Sequence changes at the interface between an antibody Fv and a DUF2249 domain-containing protein

The binder covers a face of the target built around one helix, which offers both greasy and acidic side chains. A loop just before that helix, the end of a second helix and a short stretch of strand complete the surface. The target is a DUF2249 domain-containing protein from Ignavibacteriota, and the binder is an antibody Fv made of two chains, VH and VL. The structures are models, and every change in binding described here is predicted, not measured; whether any of these designs binds in reality is unknown. Residues are numbered sequentially along each chain as shown.

Target sequence: MTFTAPEWVKENKTAFEYDAQLDLMKGIHPLNFVLSKMEELQSDEIFVLKTGFVPQPLIDKMNELGYQTFTEVVSTSLFHTYIKK

Starting design, the first baseline: VH: EVQLQESGPSLVKPSQTLSLTCSVTGDSSRSPIWSWIRKFPGNKLEYMGYIFNRGSATYHPSLKSRISITRDTSKNQYYLQLNSVTTEDTATYYCASFTGDVWGAGTTVTVSS VL: DIVLTQSPATLSVTPGDSVSLSCRASQSISDRLHWYQQKSHESPRLLIKYASELMSGIPSRFSGSGSGTDFTLSINSVETEDFGMYFCQQVAAEIYTFGGGTKLEIK

A model of the two together, with the target as the first chain:
């Protein structure tokens, strides 16, 4: 089941993009980098995370912090998760 | 600006529980993540763990069986509890922001009989 | 755990000297390394984040370089207020770790 993207996904400016696929293959933990960059993010900006799977543990942590998320299925092996404050 | 201050006992007996408080003042409106770090005699630093503002925590694996990090959001306070301490837990304890740009002054705890 | 090895353990210099402090990671951590300074009776102070990003308010004589496993903190023309301990920290793993430190002391 797929939800329609929230308006902020289209309206807000993307400030950071991070393709975590290579880092994950190297064993580098993407969550902590995303958390640090979110502290720099403005309220009208978006962080875009790119992964090869739905990053549900990261999504859960973002929601725990009160951030909003939306995950787009770009292809069977590519997902974009949009995050805002 | 955000300021951090640690408080708690300076002396704890072996086998007891060490309890410390980190008080956060200043602009706390951000969705912050707060860390506990300790420095042993001999200048060795250990990252103990961190807590999300809504209460879940992540701990160093070597401490997981006896550490607890919690929060009281109404008081803007974060707590470290370390059970079953030994003299090897003697250290200066710091709270810090997750990114490491803000640290408390530290509080020295001696574990001795 | 990712082990960080700092060298030298102690570095004795005269003010005005330029120095380099080394931090080596046991595995590649990309640019996920921070540098801290800690003077006697003070809290650690973040100097450099992500290998080379100088923090606001840190003098420009400090710089960081490196990626992967080998990292360097450089101090151009050491000043008397620079003496103290320097620690590297990896921020690549879920739980961060620190190097053993380098003591920068007056000769």
């Amino acid at each position: 089941m797929t939800f329609t993207a929230p308006e902020w996904v289209k309206e807000n400016k993307t400030a950071f993009e991070y393709d975590a696929q290579l880092d994950l293959m190297k064993g580098i933990h993407p969550l902590n980098f995303v958390l640090s960059k979110m502290e720099e993010l403005q309220s009208d900006e978006i962080f875009v995370l790119k992964t090869g799977f739905v990053p549900q543990p990261l999504i859960d942590k973002m929601n725990e912090l009160g951030y909003q998320t939306f995950t787009e299925v770009v292809s069977t092996s590519l997902f974009h998760t949009y995050i805002k404050k | 600006e955000v300021q951090l201050q640690e408080s708690g006992p300076s002396l704890v007996k072996p086998s007891q529980t060490l309890s410390l408080t980190c008080s956060v003042t200043g602009d706390s409106s951000r969705s912050p993540i707060w860390s506990w770090i300790r420095k042993f005699p001999g200048n060795k630093l250990e990252y103990m763990g961190y807590i999300f503002n809504r209460g879940s925590a992540t701990y160093h694996p070597s401490l997981k069986s006896r550490i607890s990090i919690t929060r009281d959001t109404s008081k803007n306070q974060y707590y470290l509890q370390l059970n079953s301490v030994t003299t090897e837990d003697t250290a200066t304890y710091y709270c810090a922001s997750f990114t490491g740009d803000v640290w408390g002054a530290g509080t020295t705890v001696t574990v001795s009989s | 755990d990712i082990v960080l090895t700092q060298s030298p353990a102690t570095l004795s210099v005269t003010p005005g000297d330029s120095v380099s402090l080394s931090c080596r990671a046991s595995q590649s951590i990309s640019d996920r390394l921070h540098w801290y300074q800690q003077k006697s009776h003070e809290s650690p102070r973040l100097l450099i984040k992500y290998a080379s990003e100088l923090m606001s308010g840190i003098p420009s004589r400090f710089s960081g370089s490196g990626s992967g496993t080998d990292f360097t903190l450089s101090i151009n023309s050491v000043e008397t207020e620079d003496f103290g301990m320097y620690f590297c920290q990896q921020v690549a793993a879920e739980i961060y770790t620190f190097g053993g430190g380098t003591k920068l002391e007056i000769k």

In the starting model, VH lies over the second half of the central helix and the end of the second one. VH I33 and F52 pack against target L35 and L65, VH F98 packs against N32 and L35, and the side chain of VH R54 hydrogen-bonds to the backbone of target E64. VL takes the other end. VL R32 forms a salt bridge with target D23 and a hydrogen bond to Y18, VL K49 pairs with E40, VL Y50 packs on F33, and the third VL loop lies along I28, H29 and N32. Each design below changes the current baseline, and replaces it only if predicted to bind better.

The first design carries VH F98Y in CDR-H3 and VL R32F in CDR-L1. Modeling suggests that, upon these mutations, the binder loses much of its affinity for the target, so the starting design remains the baseline. The model gives no reliable placement for either new side chain. What is at stake is clearer: VH F98 packs on target N32 and L35, while VL R32 pairs with D23, bonds to Y18 and covers F33. Phenylalanine has no charge to offer D23, which may contribute to the loss, but the two mutations are not separated.

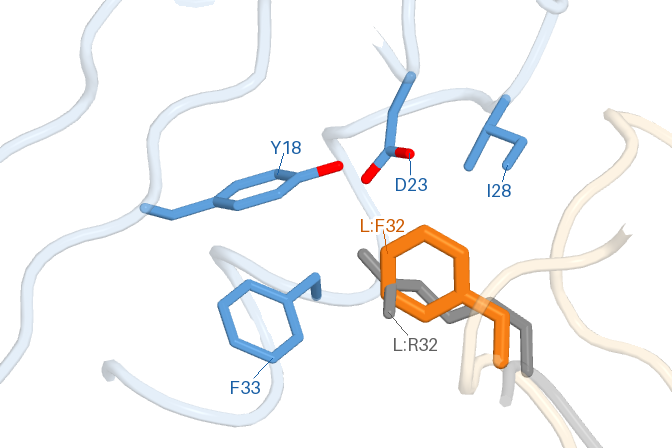
Close-up of VL R32F, with the old side chain in gray, the new one in orange and target residues Y18, D23, I28 and F33 in blue. Dashes in these pictures mark polar contacts in a single prediction; the text goes by what most predictions agree on, which may be fewer bonds.

VH P32Y in CDR-H1, together with VH R54N in CDR-H2 of the binder, is predicted to strengthen binding to the target greatly, and this design becomes the baseline. VH P32 makes only slight contact with target L65, whereas Y32 packs on Y67 and K85 and forms a backbone hydrogen bond to E39. Neighboring R30 and I33 gain backbone bonds to K85 and E39. VH N54 keeps the side-chain bond to the backbone of E64 and now packs on L65. The broad aromatic surface of Y32 probably helps, although R54N may share the credit.

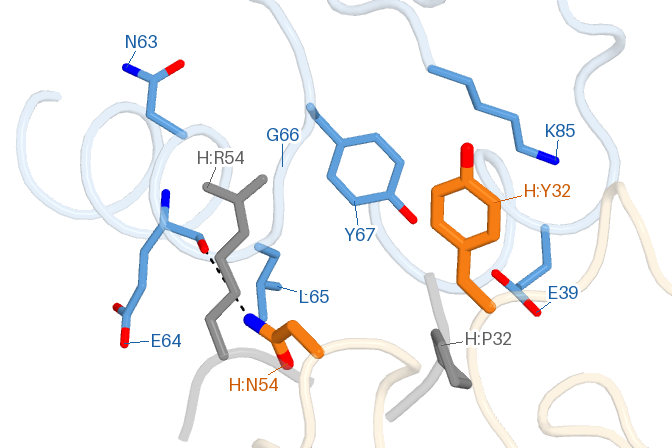
Close-up of VH P32Y and R54N, with target residues E39, N63, E64, L65, G66, Y67 and K85.

The next design combines VH Y32R and I33Y in CDR-H1 with VL E94L in CDR-L3. As a result of these mutations, predicted affinity decreases, and the baseline stands. VH R32 packs on target E39 but gives up Y67 and K85, and the backbone bond from VH R30 to K85 disappears as well. VH Y33 keeps the contacts of I33 and adds a hydrogen bond to Y67, while VL L94 packs on H29. These gains do not compensate, perhaps because arginine is poorly suited to a place beside the like-charged K85.

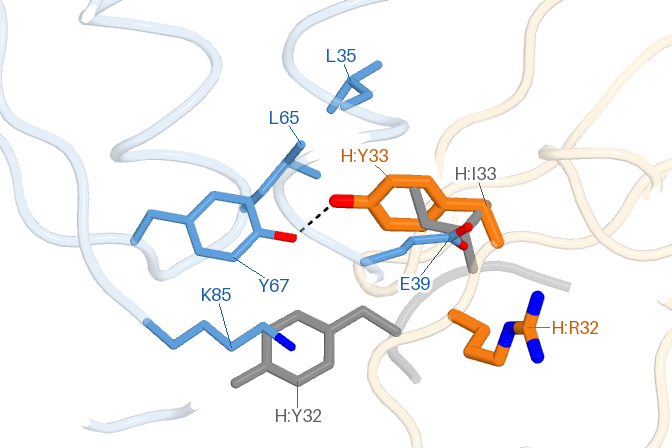
Close-up of VH I33Y and Y32R, with target residues L35, E39, L65, Y67 and K85.

VH S31Y in CDR-H1 and VH F98E in CDR-H3 are tested together. Predicted binding by this variant trails that of the baseline by a wide margin, and the baseline is kept. The model does not settle on a trustworthy position for the mutated residues. In the baseline, S31 only brushes target E39, but F98 packs on L35, S36 and E39. Glutamate replaces that greasy ring with a negative charge close to acidic E39, a likely source of repulsion, though S31Y could also contribute.

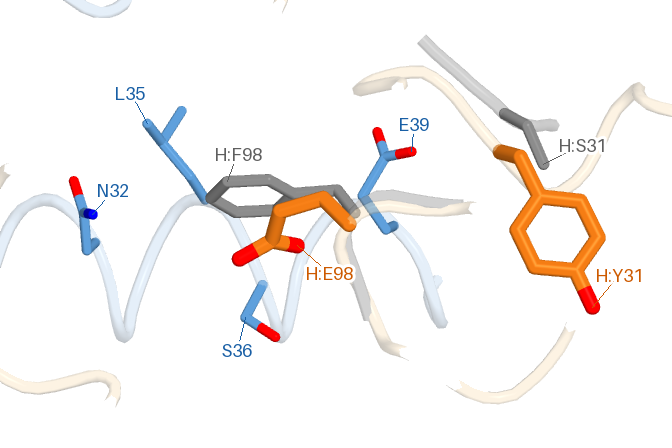
Close-up of VH F98E and S31Y, the variant laid onto the earlier design's pose, with target residues N32, L35, S36 and E39.

Another design brings together VH S31R in CDR-H1, VH F52D in CDR-H2 and VL V91T in CDR-L3. Modeling suggests that, upon these mutations, the binder loses affinity for the target, and the baseline is unchanged. VH F52 packs on target L65 and Y67; D52 keeps L65, drops Y67 and gains a salt bridge with K61. R31 touches E39 as lightly as serine did, and VL T91 has no lasting contact. The new charge pair may not repay the loss of the aromatic ring, but VH Y32 also loses K85 here, so the cause is not isolated.

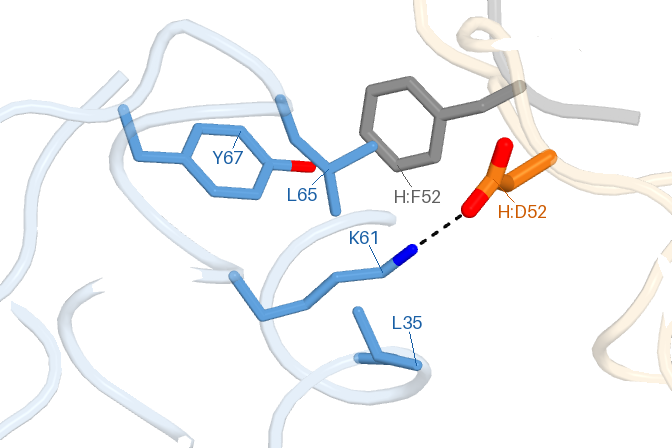
Close-up of VH F52D, with target residues L35, K61, L65 and Y67.

VL R32Q in CDR-L1, with VL A92P and Y96F in CDR-L3 of the binder, is predicted to strengthen binding to the target, and the baseline now carries all three. VL Q32 still packs on target F33 but loses the salt bridge with D23 and the bond to Y18. P92 packs on I28, where alanine made only a faint contact with H29, and F96 covers N32 much as tyrosine did. VL V91 gains a backbone bond to N32, and VL Y50 a bond to E40. Better nonpolar contact at I28 may offset the lost charge pair; no single mutation can be credited.

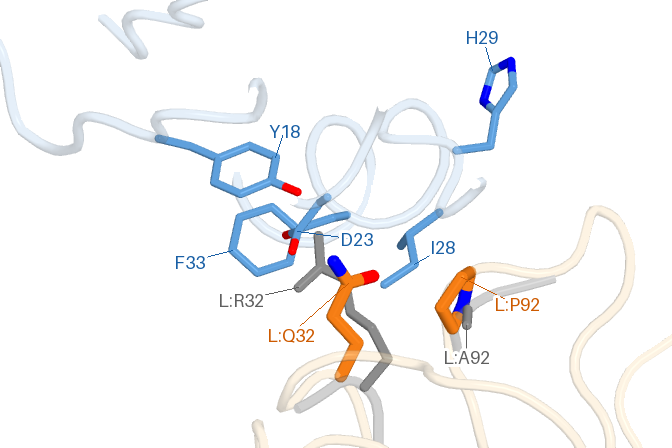
Close-up of VL R32Q and A92P, with target residues Y18, D23, I28, H29 and F33.

On this new baseline, VH Y32R in CDR-H1 is joined by VH Y50V and N54H in CDR-H2. As a result of these mutations, predicted affinity decreases sharply, and the design is not carried forward. VH R32 forms a salt bridge with target E39 but leaves Y67 and K85. H54 bonds to E64 and packs on E64 and L65, yet no longer holds the E64 backbone. V50 makes no steady contact, and Y50 had made very little. The salt bridge with E39 seems a poor exchange for the tyrosine's wider contact.

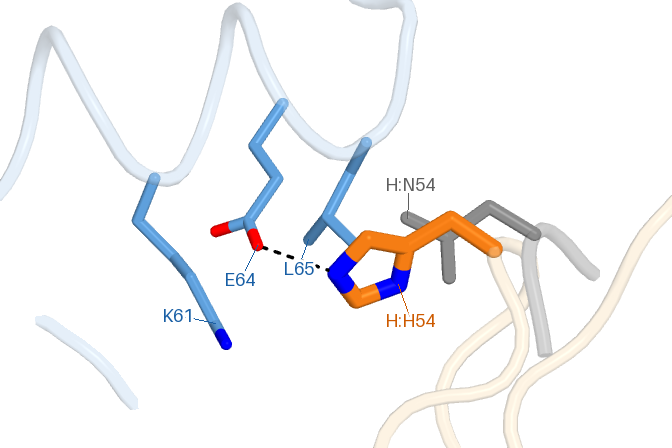
Close-up of VH N54H, with target residues K61, E64 and L65.

VH R30W and I33Y in CDR-H1 are combined with VL P92K in CDR-L3. Predicted binding by this variant falls far behind that of the baseline, which stays in place. No dependable pose emerges for the new residues. In the baseline, the side chain of VH R30 bonds to the backbone of target E40 and its own backbone bonds to K85, I33 packs on L35 and E39, and VL P92 packs on I28. Lysine is a charged replacement for a nonpolar contact at I28, which may hurt, but the contacts cannot apportion the loss.

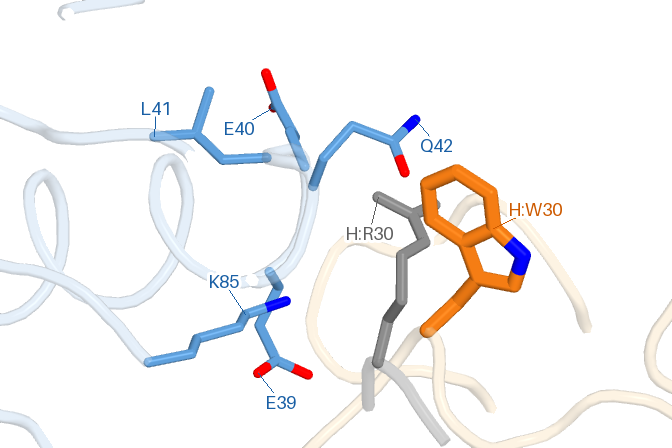
Close-up of VH R30W, the variant laid onto the earlier design's pose, with target residues E39, E40, L41, Q42 and K85.

The following design pairs VH Y32M in CDR-H1 with VL Y50E in CDR-L2. Modeling suggests that, upon these mutations, the binder loses a large part of its affinity for the target, and the baseline holds its place. The positions of both new side chains remain uncertain. VH Y32 is giving up its contacts with target Y67 and K85, and VL Y50 its packing on F33 and K37 and its bond to E40. A glutamate at VL 50 would probably be repelled by E40, but the effect of Y32M is not separated from it.

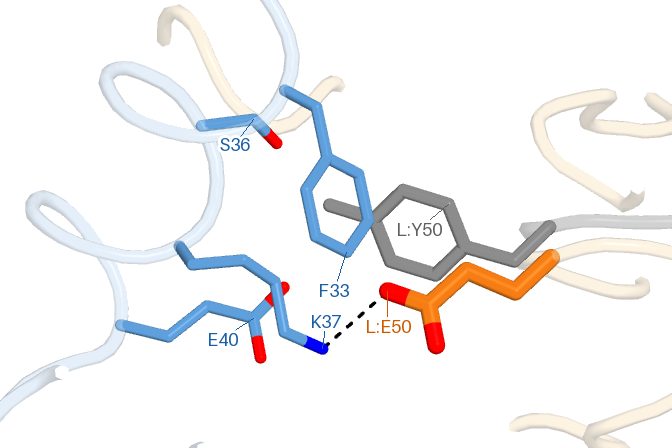
Close-up of VL Y50E, with target residues F33, S36, K37 and E40.

VH T99Y in CDR-H3, together with VL K49N in the framework of the binder, is predicted to weaken binding to the target severely, and the baseline does not change. Neither replacement is placed with confidence. VH T99 packs on target E39, and VL K49 forms a salt bridge with E40. Asparagine is uncharged and cannot maintain that salt bridge, a plausible part of the loss; the larger tyrosine at VH 99 may also matter.

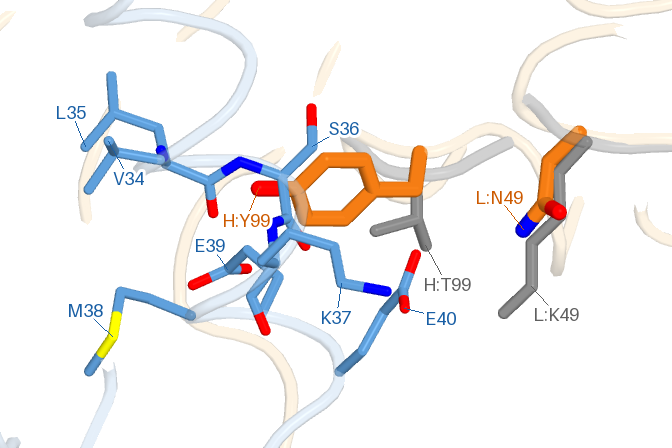
Close-up of VH T99Y and VL K49N, the variant laid onto the earlier design's pose, with target residues V34, L35, S36, K37, M38, E39 and E40.

Next come VH R30Q in CDR-H1 and VH N54Y in CDR-H2. As a result of these mutations, predicted affinity drops steeply, and the baseline is retained. The model again leaves the new side chains without a reliable position. The residues they replace both make polar contacts: R30 with the backbone of target E40 and with K85, N54 with the backbone of E64. Glutamine is polar but lacks arginine's charge, which may matter, yet the contacts do not show which mutation does the damage.

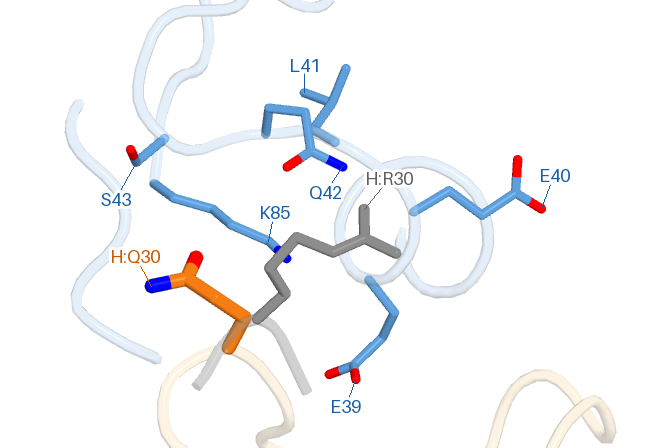
Close-up of VH R30Q, with target residues E39, E40, L41, Q42, S43 and K85.

VH S31R in CDR-H1 is now paired with VH Y50Q in CDR-H2. Predicted binding by this variant surpasses that of the baseline, and both mutations are carried forward. The contacts shift little. VH R31 still only grazes target E39, and Q50 has no lasting contact where Y50 barely met N32. VH N54 regains its packing on L65, while VL E94 loses a backbone bond to N32. A positive charge near E39 could help slightly, but the contacts leave most of the gain unexplained.

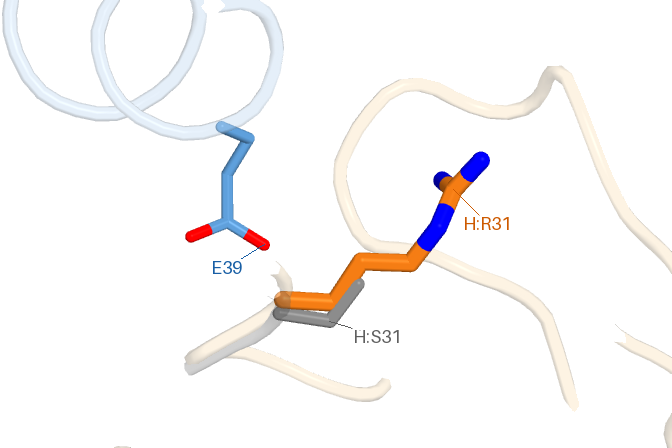
Close-up of VH S31R, with target residue E39.

A further design tests VH Y32P in CDR-H1 and VH T99A in CDR-H3. Modeling suggests that, upon these mutations, the binder loses affinity for the target, and the baseline stays as it is. VH P32 packs on target E39 but leaves Y67 and K85, and the backbone bonds from R30 to K85 and from I33 to E39 vanish. A99 keeps only a trace of the contact that T99 makes with S36 and E39. R31 gains a salt bridge with E39, and N53 reaches L65. Loss of the aromatic ring at VH 32 is a likely factor, with T99A possibly adding to it.

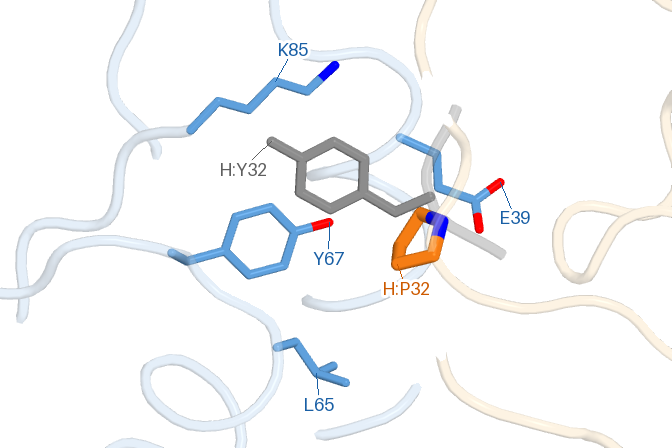
Close-up of VH Y32P, with target residues E39, L65, Y67 and K85.

VH Y32G in CDR-H1, with VL S30T in CDR-L1 and V91L in CDR-L3 of the binder, is predicted to weaken binding to the target, so the baseline is kept. VH G32 retains the backbone bond to target E39 but has no side chain to cover Y67 and K85. VL T30 sits as loosely near D23 and I28 as serine did, and L91 keeps its backbone bond to N32 while losing the packing. The missing tyrosine side chain may account for much of the loss, which would mean the backbone bond alone is not enough.

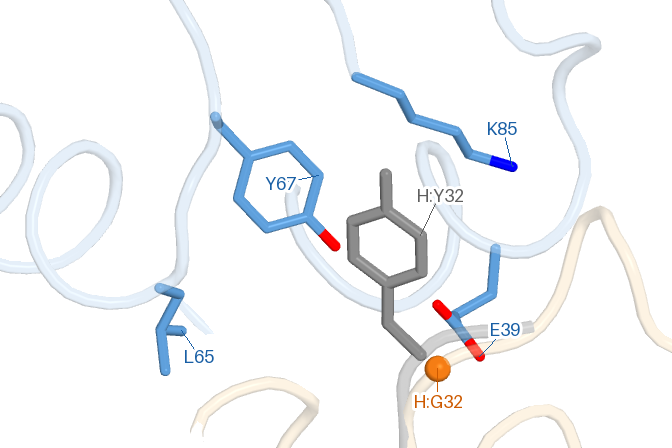
Close-up of VH Y32G, with target residues E39, L65, Y67 and K85.

VH N54P in CDR-H2 and VL A93V in CDR-L3 form the next design. As a result of these mutations, predicted affinity decreases, and the baseline remains. VH P54 still packs on target L65 but loses the side-chain bond to the backbone of E64. VL V93 scarcely touches N32, to which A93 makes a backbone bond. Proline's nonpolar side chain cannot replace the hydrogen bond of asparagine, a probable contribution, though the change at VL 93 costs a bond too.

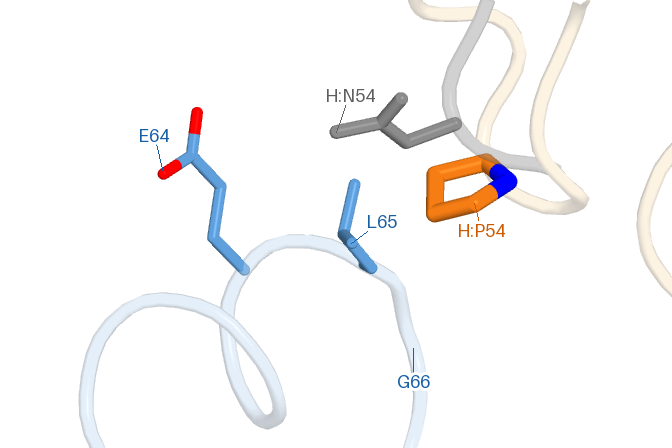
Close-up of VH N54P, with target residues E64, L65 and G66.

VH Y32L in CDR-H1, VH N54K in CDR-H2 and VL S28W in CDR-L1 are introduced together. Predicted binding by this variant trails that of the baseline, which is not replaced. VH L32 packs on target L65 and Y67 but not K85, and the backbone bonds to E39 and K85 are lost. K54 packs on E64 without bonding to its backbone. VL W28 gains packing on K26 and I28, and VH N53 gains contact with L65. Leucine is greasy but not aromatic, and may be an incomplete substitute for tyrosine.

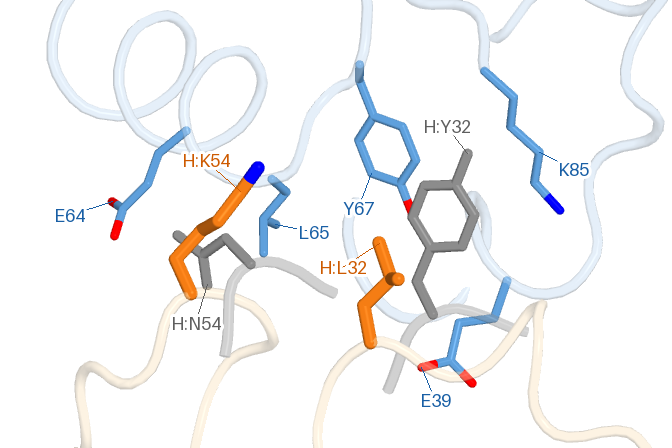
Close-up of VH Y32L and N54K, with target residues E39, E64, L65, Y67 and K85.

The best design overall is therefore the one that introduced VH S31R and Y50Q. Relative to the start, it also carries VH P32Y and R54N and VL R32Q, A92P and Y96F, and it is predicted to bind far better than the starting design.

Final design: VH: EVQLQESGPSLVKPSQTLSLTCSVTGDSSRRYIWSWIRKFPGNKLEYMGQIFNNGSATYHPSLKSRISITRDTSKNQYYLQLNSVTTEDTATYYCASFTGDVWGAGTTVTVSS VL: DIVLTQSPATLSVTPGDSVSLSCRASQSISDQLHWYQQKSHESPRLLIKYASELMSGIPSRFSGSGSGTDFTLSINSVETEDFGMYFCQQVPAEIFTFGGGTKLEIK

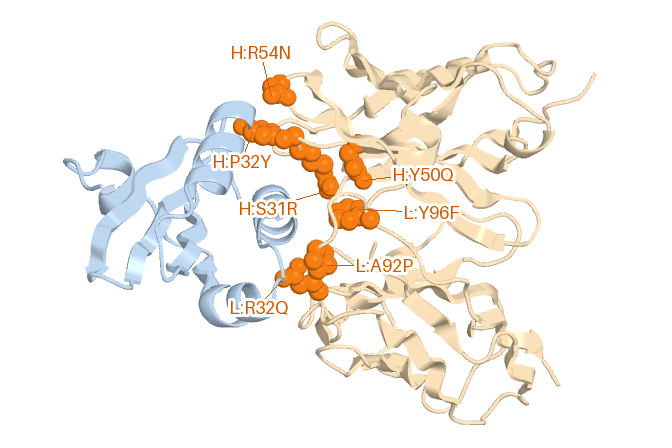
The whole final complex, with the target in pale blue, the binder in pale orange and the side chains that differ from the start as orange spheres.

For this target, the predictions favor a tyrosine at VH 32, where it covers Y67 and K85 beside a backbone bond to E39. Arginine, methionine, proline, glycine and leucine there all occur in weaker designs, though always with other mutations. Around L35 and L65, the favored side chains are nonpolar: I33, F52 and F98 in VH. Aspartate at 52 and glutamate or even tyrosine at 98 appear only in designs that lose affinity. VH 54 suits a small polar asparagine that can bond to the backbone of E64, and VH R30 and T99 are best left alone on present evidence.

On the VL side, the acidic E40 calls for the positive charge of K49, and F33 and K37 for the aromatic ring of Y50; an acid at VL 50 is best avoided. The loop at I28 and N32 favors compact, mostly nonpolar residues, namely V91, P92, A93 and F96. The salt bridge to D23 appears dispensable, since glutamine at VL 32 belongs to an improved design, but phenylalanine there is not supported. VH 50 has little contact to lose, and arginine at VH 31 occurs in both a better and a worse design, so its value depends on its company or remains unsettled. Because nearly every design combines mutations, these preferences are guides for further single-mutation tests, not settled rules.